The binder covers a surface where helices, strands and a loop of the target, a DUF3303 domain-containing protein, come together. Aromatic side chains fill much of this patch, and a helix bearing polar and charged residues runs along it. The binder is a 91-residue minibinder that meets it mainly through its third and fourth helices.

Target sequence: MLFHVTWDFVDTSEANQKRSLQLFSKWQPGPGGFQAFYGFADGGGGVALIEASSAADLAKTMAPWTPFLKFTTRVVLPIQESSEISGAAAAWRDTI

Starting binder: SEEDDAGLPPEERAKAAMERARKRQKKQVERGLKFLEKLTKNYPPTDPKVRAFFRGNQANILQLFMAAVLVFGYPLEEVNELAEKILEFLN

Predicted starting complex, target first:
């Protein structure tokens, strides 16, 4: 499954940011493959595209960071697949 | 370059453009890591300007490290070592 994930830093205090860097120095990456990773231009957070086998695997990857980051997650599809689903639904609506 | 892509189908042109963007980002990440490493090597942890720089950029440093490891496959152990050196400046 492909996920669009954004996050915002929840506490920008220097002490909390230091704790997040301390966490990084002891952290092991969770399950999932990152296809993209960008910081927001305002410095307040970032965005990634993450391939994971399940929502639970994504949650394992995100969970260490939830004291520092507020995550927003959406399941996404390739645009051709999304268009096929939407088109089939529209065609069915025309038959009723 | 986009000129070199002119003969490709639209899907293949998009893939080539994404690969160029990925290569540029990898170089930016590499330069960022080298810059941070130079600061830790060339200045004592008590240097007030370097301390202020690290303190003001902790979020950016974290995201740089995450992208380096997760997207570009930089060795986690080397990035962690750099993170620990930076933490000495933040004490």

Every structure and change in binding described here is computed, and none has been checked by measurement. Swaps are always in the binder, and each variant is built on and compared with the best design so far.

## Variant 1

Assume Leu76Val/Phe89Tyr is introduced in helix 4. Is binding predicted to drop?

Result: No, it is predicted to rise, and both swaps are carried forward. Leu76 lies against target Gln28 and Pro29, while the smaller valine keeps only Pro29. Position 89 makes no lasting target contact with either ring. Binder Asn80 gains a hydrogen bond to the backbone of target Trp27, and binder Ala83 meets target Ser25. The helix may settle more snugly, though neither swap can be credited alone.

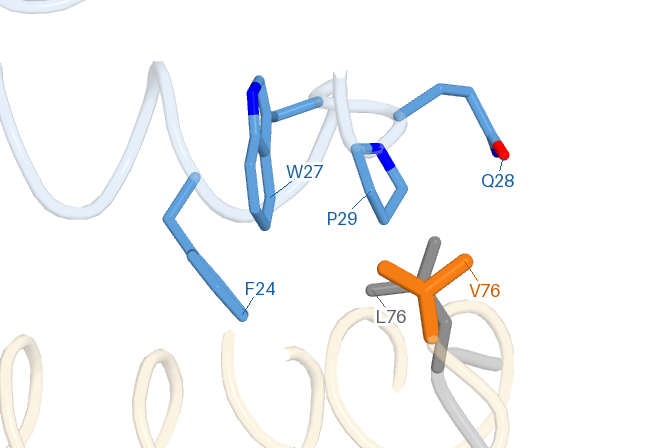
Leu76Val, with the old side chain gray, the new one orange, and target Phe24, Trp27, Gln28 and Pro29 blue. Only one of the repeated predictions is pictured each time, with dashes for its possible hydrogen bonds; the description keeps to bonds found in a majority of the models.

## Variant 2

If we introduce Asn80Gln in helix 4, does predicted binding go down?

Result: No, it goes up in the prediction, and the swap is kept. Both amides rest against target Phe24 and Ser25. Asparagine hydrogen-bonds to the target backbone at Ser25 and Trp27, whereas glutamine bonds at Phe24 and Trp27. Its extra methylene may place the amide better. Binder Val76 also gains contact with target Trp27, although a few contacts elsewhere are lost.

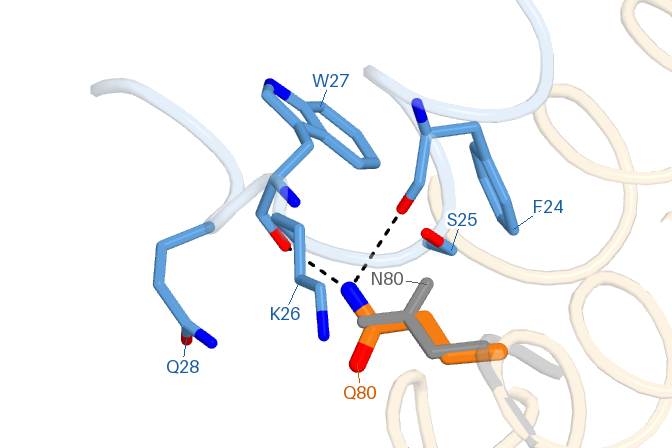
Asn80Gln beside target Phe24, Ser25 and Trp27.

## Variant 3

Is Gln58Tyr, in helix 3, a good or bad idea for binding?

Result: Neither, really. Predicted binding holds steady, and Gln58 stays. Glutamine hydrogen-bonds to the backbone of target Glu14 and Lys18 and touches Gln17 and Lys18. Tyrosine gives up those bonds and lies against target Phe9 and Gln17, while binder Leu90 loses its hold on target Lys18. New packing may roughly repay the losses.

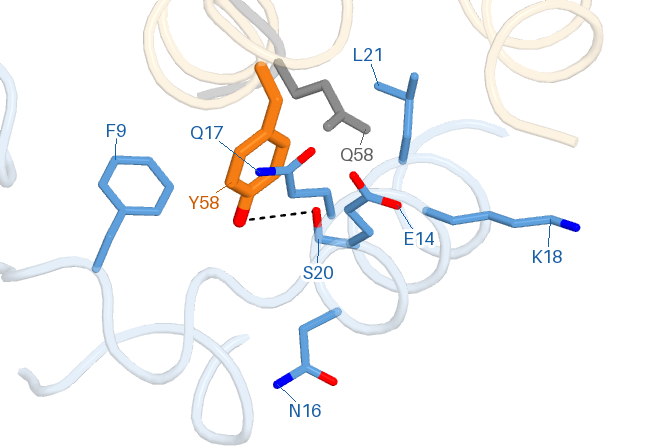
Gln58Tyr among target Phe9, Glu14, Gln17, Lys18 and Leu21.

## Variant 4

Suppose helix 3 carries Phe65Ile. Is binding expected to fall?

Result: No, it is expected to stay level, and the swap is set aside. Phenylalanine touches target Leu21 and Phe24, and isoleucine reaches only Phe24. Binder Val69 picks up target Trp27. A smaller hydrophobic side chain seems sufficient here.

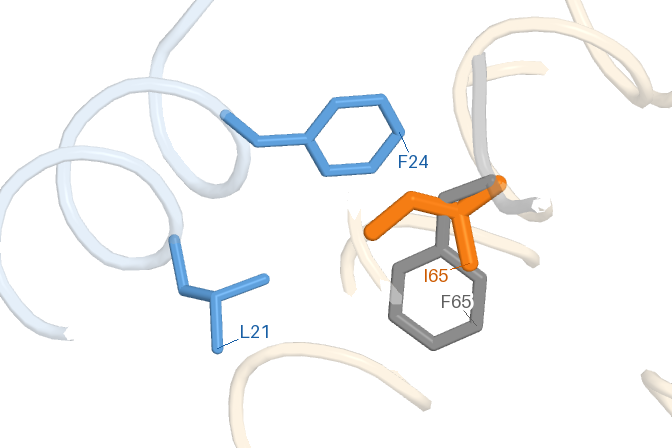
Phe65Ile next to target Leu21 and Phe24.

## Variant 5

If we put Ala59Arg into helix 3, does binding weaken?

Result: No, computed binding is about the same, so Ala59 remains. Arginine keeps alanine's contact with target Phe9 and adds Gln17, but neighbouring binder Gln58 loses its bond to target Glu14 and its packing against Lys18. The gain and losses may cancel.

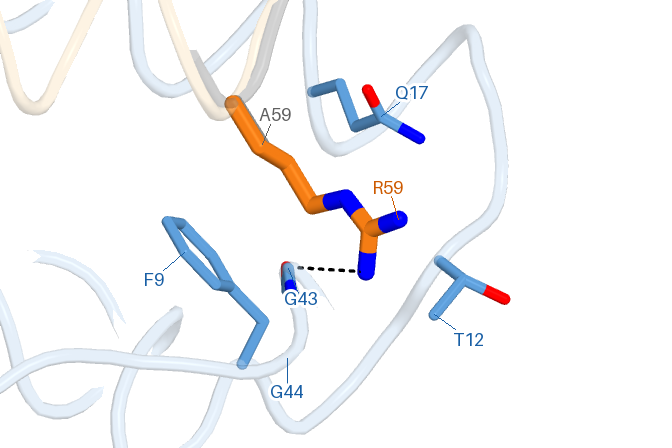
Ala59Arg near target Phe9, Thr12 and Gln17.

## Variant 6

Leu70Arg/Gln80Glu, in helices 3 and 4: good idea or bad?

Result: Bad, as predicted binding drops, and the pair is discarded. Arginine retains leucine's contacts with target Trp27 and Phe34, adds Pro29, and hydrogen-bonds to the backbone of Gly30 and Gly32. Glutamate keeps the bond to target Trp27 but loses the one to Phe24, plausibly because it lacks glutamine's amide donor. That loss, or the cost of bringing charges against an aromatic surface, could explain the drop.

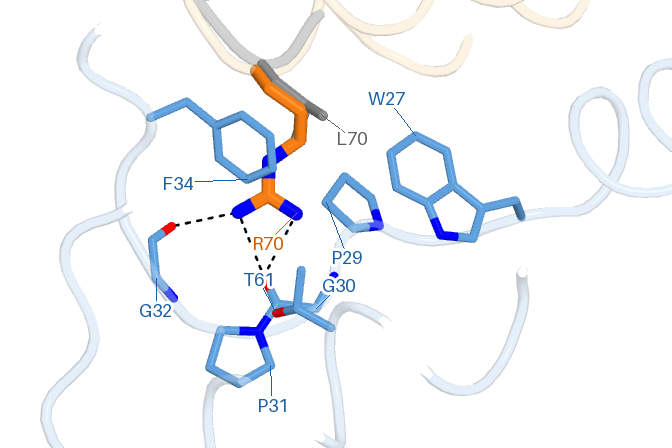
Leu70Arg with target Trp27, Pro29, Gly30, Gly32 and Phe34.

## Variant 7

Assume Thr46Ser/Tyr74Phe is introduced in the binder's loops. Is binding predicted to drop?

Result: No, it is predicted to stay level, and neither swap is kept. Neither position touches the target consistently, before or after, which probably explains the indifference.

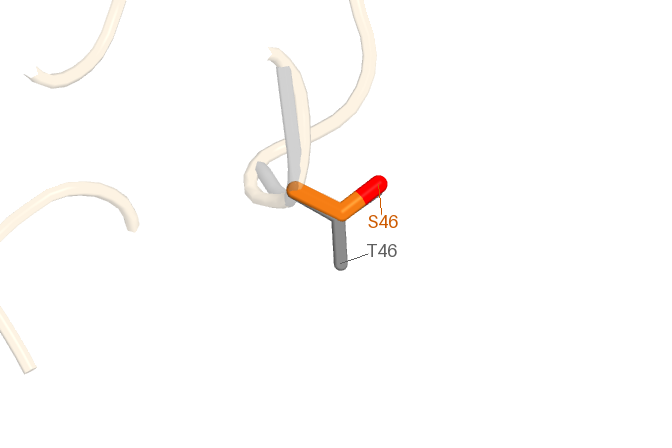
Thr46Ser, with no target residue near enough to draw.

## Variant 8

So if we make Leu87Ile in helix 4, does binding go down?

Result: No, it holds steady in the model, and Leu87 stays. Both isomers sit against target Leu21 and Gln22, so either shape appears to serve. The backbone of binder Leu90 loses its hydrogen bond to target Lys18 without evident cost.

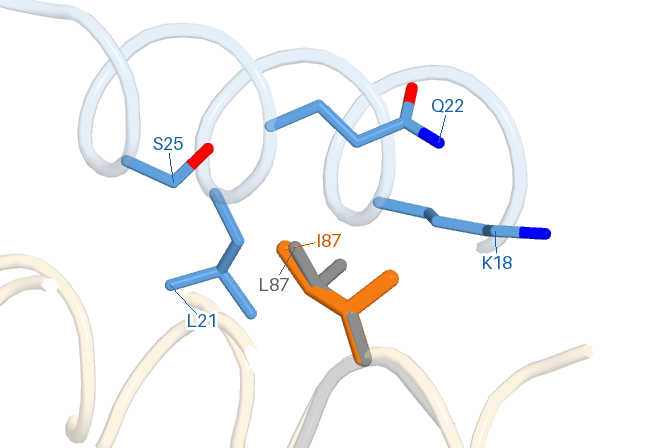
Leu87Ile beside target Lys18, Leu21, Gln22 and Ser25.

## Variant 9

Would Met66Trp/Leu70Ala, both in helix 3, help or hurt binding?

Result: It hurts, with a large predicted drop, and the pair is discarded. Met66 nestles among target Phe24, Trp27, Phe37 and Trp65. Tryptophan touches these and also target Trp7, Phe34, Leu69 and Phe71, while alanine at 70 keeps target Phe34 but loses Trp27. The rigid ring may crowd a pocket suited to flexible methionine, or alanine may leave a gap. Touching more residues does not guarantee a better fit.

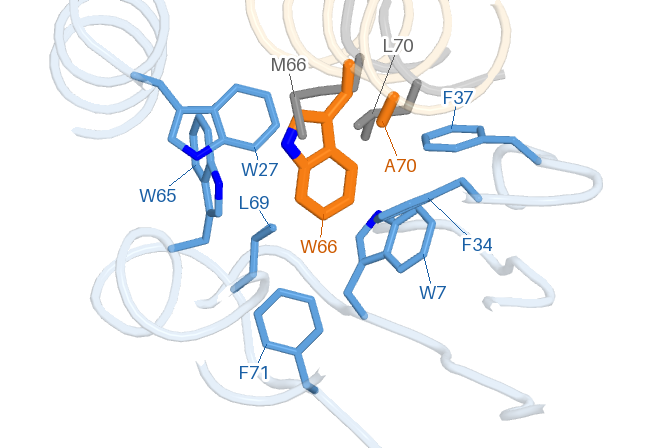
Met66Trp/Leu70Ala among target Trp7, Trp27, Phe34, Phe37 and Trp65.

## Variant 10

Suppose helix 3 takes Ala59His/Leu70Phe. Is binding expected to fall?

Result: Yes, it is expected to fall sharply, so neither swap is kept. Histidine adds target Gln17 to alanine's Phe9 contact, and phenylalanine adds target Pro29 to leucine's Trp27 and Phe34. Binder Gln58 and Val76 lose contacts, but the same losses are tolerated with Ala59Arg. The contacts therefore leave the drop unexplained, though either ring may fit poorly.

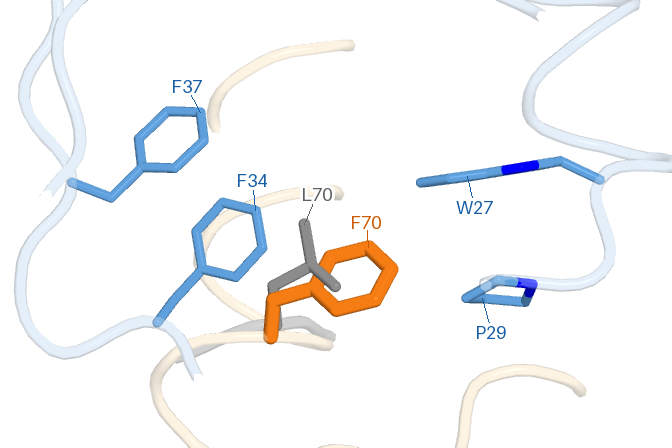
Leu70Phe with target Trp27, Pro29, Phe34 and Phe37.

## Variant 11

If we introduce Leu87Asn in helix 4, does binding weaken?

Result: Yes, predicted binding is far weaker, and Leu87 stays. Where leucine rests against target Leu21 and Gln22, asparagine only grazes them and Ser25. Since isoleucine is tolerated, this single swap suggests that the position needs nonpolar bulk to cover the target helix.

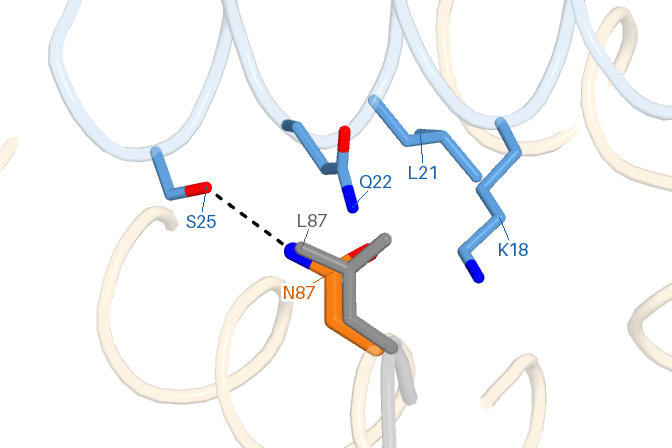
Leu87Asn near target Leu21, Gln22 and Ser25.

## Variant 12

Is Phe65Leu, in helix 3, a good or bad idea?

Result: Neither. Computed binding is about level, and Phe65 remains. Like isoleucine, leucine keeps target Phe24 and gives up Leu21. Gains elsewhere, including a hydrogen bond from binder Arg22 to the backbone of target Gln35, may compensate. Again the aromatic ring looks dispensable.

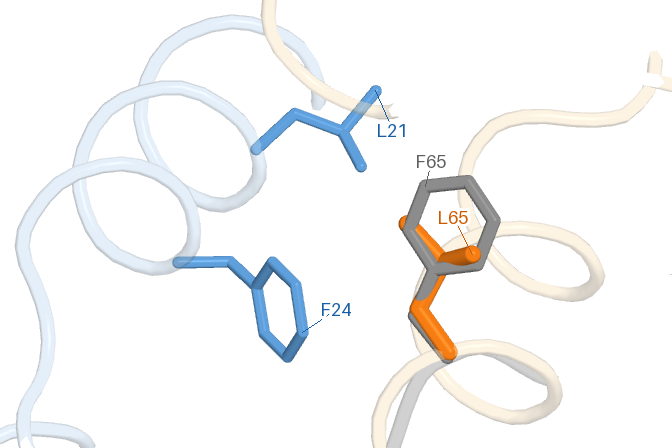
Phe65Leu next to target Leu21 and Phe24.

## Variant 13

Assume Ile61Pro/Val69Lys is introduced in helix 3. Is binding predicted to drop?

Result: Yes, it is predicted to drop steeply, and the pair is discarded. Both original residues only brush the target. Proline now presses on target Leu21, and lysine lies against target Phe24 and Pro29 and bonds to the Trp27 backbone. Despite further new contacts, binder Gln58 loses its hydrogen bonds to the target backbone. Proline may distort the helix, and partly burying lysine may be costly, but their effects cannot be separated.

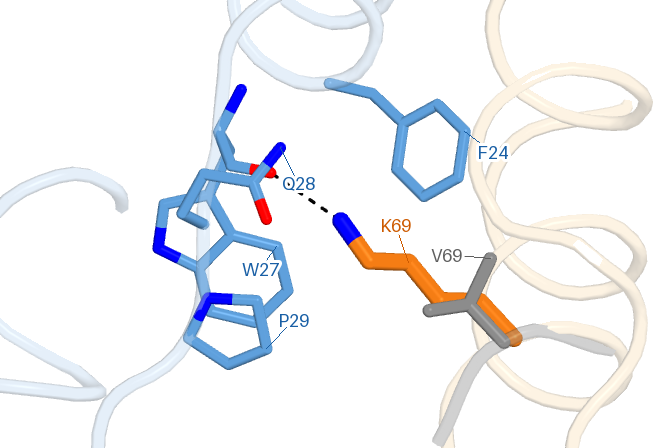
Val69Lys beside target Phe24, Trp27, Gln28 and Pro29.

## Variant 14

So if helix 4 gets Glu84Asp, does binding go down?

Result: No, it is predicted to hold steady, and Glu84 stays. Glutamate touches target Ser25 and forms a salt bridge with Lys26, whereas the shorter aspartate hydrogen-bonds to Ser25. The salt bridge appears replaceable.

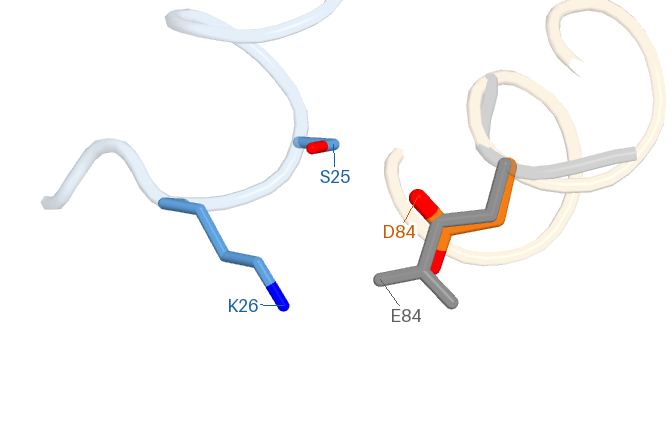
Glu84Asp with target Ser25 and Lys26.

## Variant 15

Gln58Met, in helix 3: good idea or bad?

Result: Good, as predicted affinity rises, and the swap joins the best design so far. Methionine gives up glutamine's hydrogen bonds but lies along target Glu14, Gln17, Lys18 and Leu21. A flexible, nonpolar chain may suit that leucine and the carbon portions of its polar neighbours. Tyrosine, which brings no predicted gain, does not follow the target helix in this way.

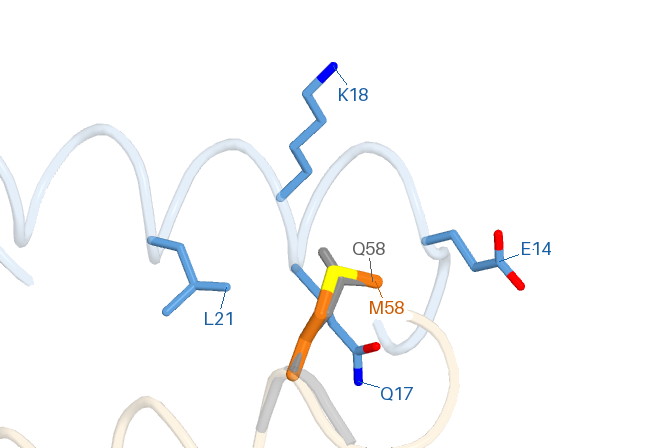
Gln58Met among target Glu14, Gln17, Lys18 and Leu21.

## Variant 16

Suppose Arg55Ser/Leu87Val is made in helices 3 and 4. Is binding expected to fall?

Result: Yes, it is expected to fall, and neither swap is kept. Serine replaces arginine's packing and salt bridge with a hydrogen bond to the same target residue, Glu14. Valine still touches target Leu21 and Gln22, but with less bulk than leucine. Either shortened side chain could be responsible.

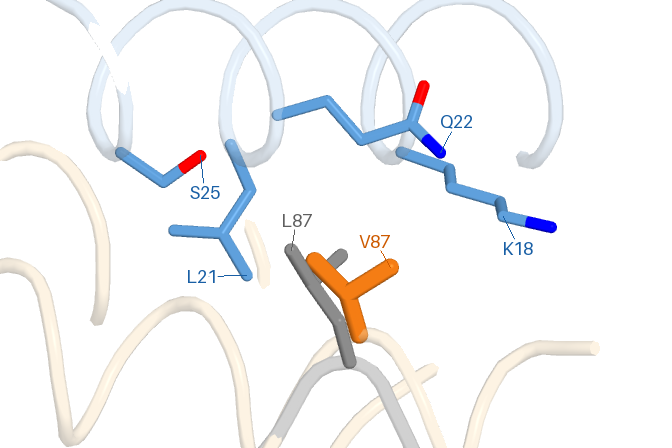
Leu87Val beside target Lys18, Leu21, Gln22 and Ser25.

## Variant 17

If we introduce Arg55Glu in helix 3, does binding weaken?

Result: No, modelled binding is about the same, and Arg55 stays. The salt bridge to target Glu14 gives way to like charges sitting close together, perhaps screened by solvent. The bridge seems to matter little, which hints, without proof, that valine contributes to the drop with Arg55Ser/Leu87Val.

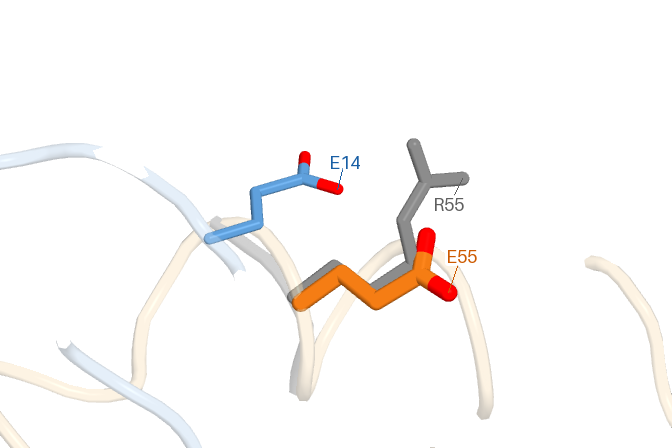
Arg55Glu next to target Glu14.

## What the predictions favor

The best design overall is variant 15, carrying Gln58Met/Leu76Val/Asn80Gln/Phe89Tyr. It is predicted to bind far better than the starting binder, and its interface is modelled with confidence.

Final binder: SEEDDAGLPPEERAKAAMERARKRQKKQVERGLKFLEKLTKNYPPTDPKVRAFFRGNMANILQLFMAAVLVFGYPVEEVQELAEKILEYLN

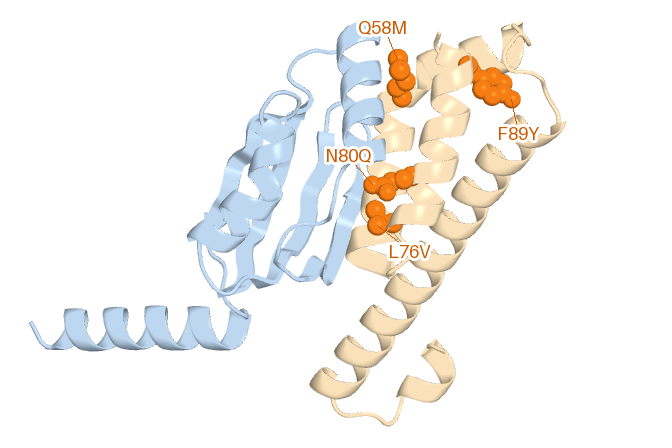
The whole final complex, with the target pale blue, the binder pale orange, and side chains that differ from the start as orange spheres.

The predictions favor a hydrophobic binder face, formed by Leu62, Phe65, Met66 and Leu70, over target Phe24, Trp27, Phe34, Phe37 and Trp65. Binder position 65 also accepts leucine or isoleucine. Met66 and Leu70 are safest retained, since every variant changing them fares worse, though always with two swaps at once.

Along the target helix, the models prefer flexible, nonpolar methionine at binder position 58 and leucine or isoleucine at 87. Near the target loop they favor glutamine at 80, whose amide reaches the target backbone, and valine at 76, whose benefit is seen only together with Tyr89. Salt bridges from binder positions 55 and 84 appear optional.

The clearest thing to avoid is a short polar side chain such as asparagine at 87. The paired swaps also argue, less directly, against larger rings or new charges on the hydrophobic face, an acid at 80, and proline within helix 3.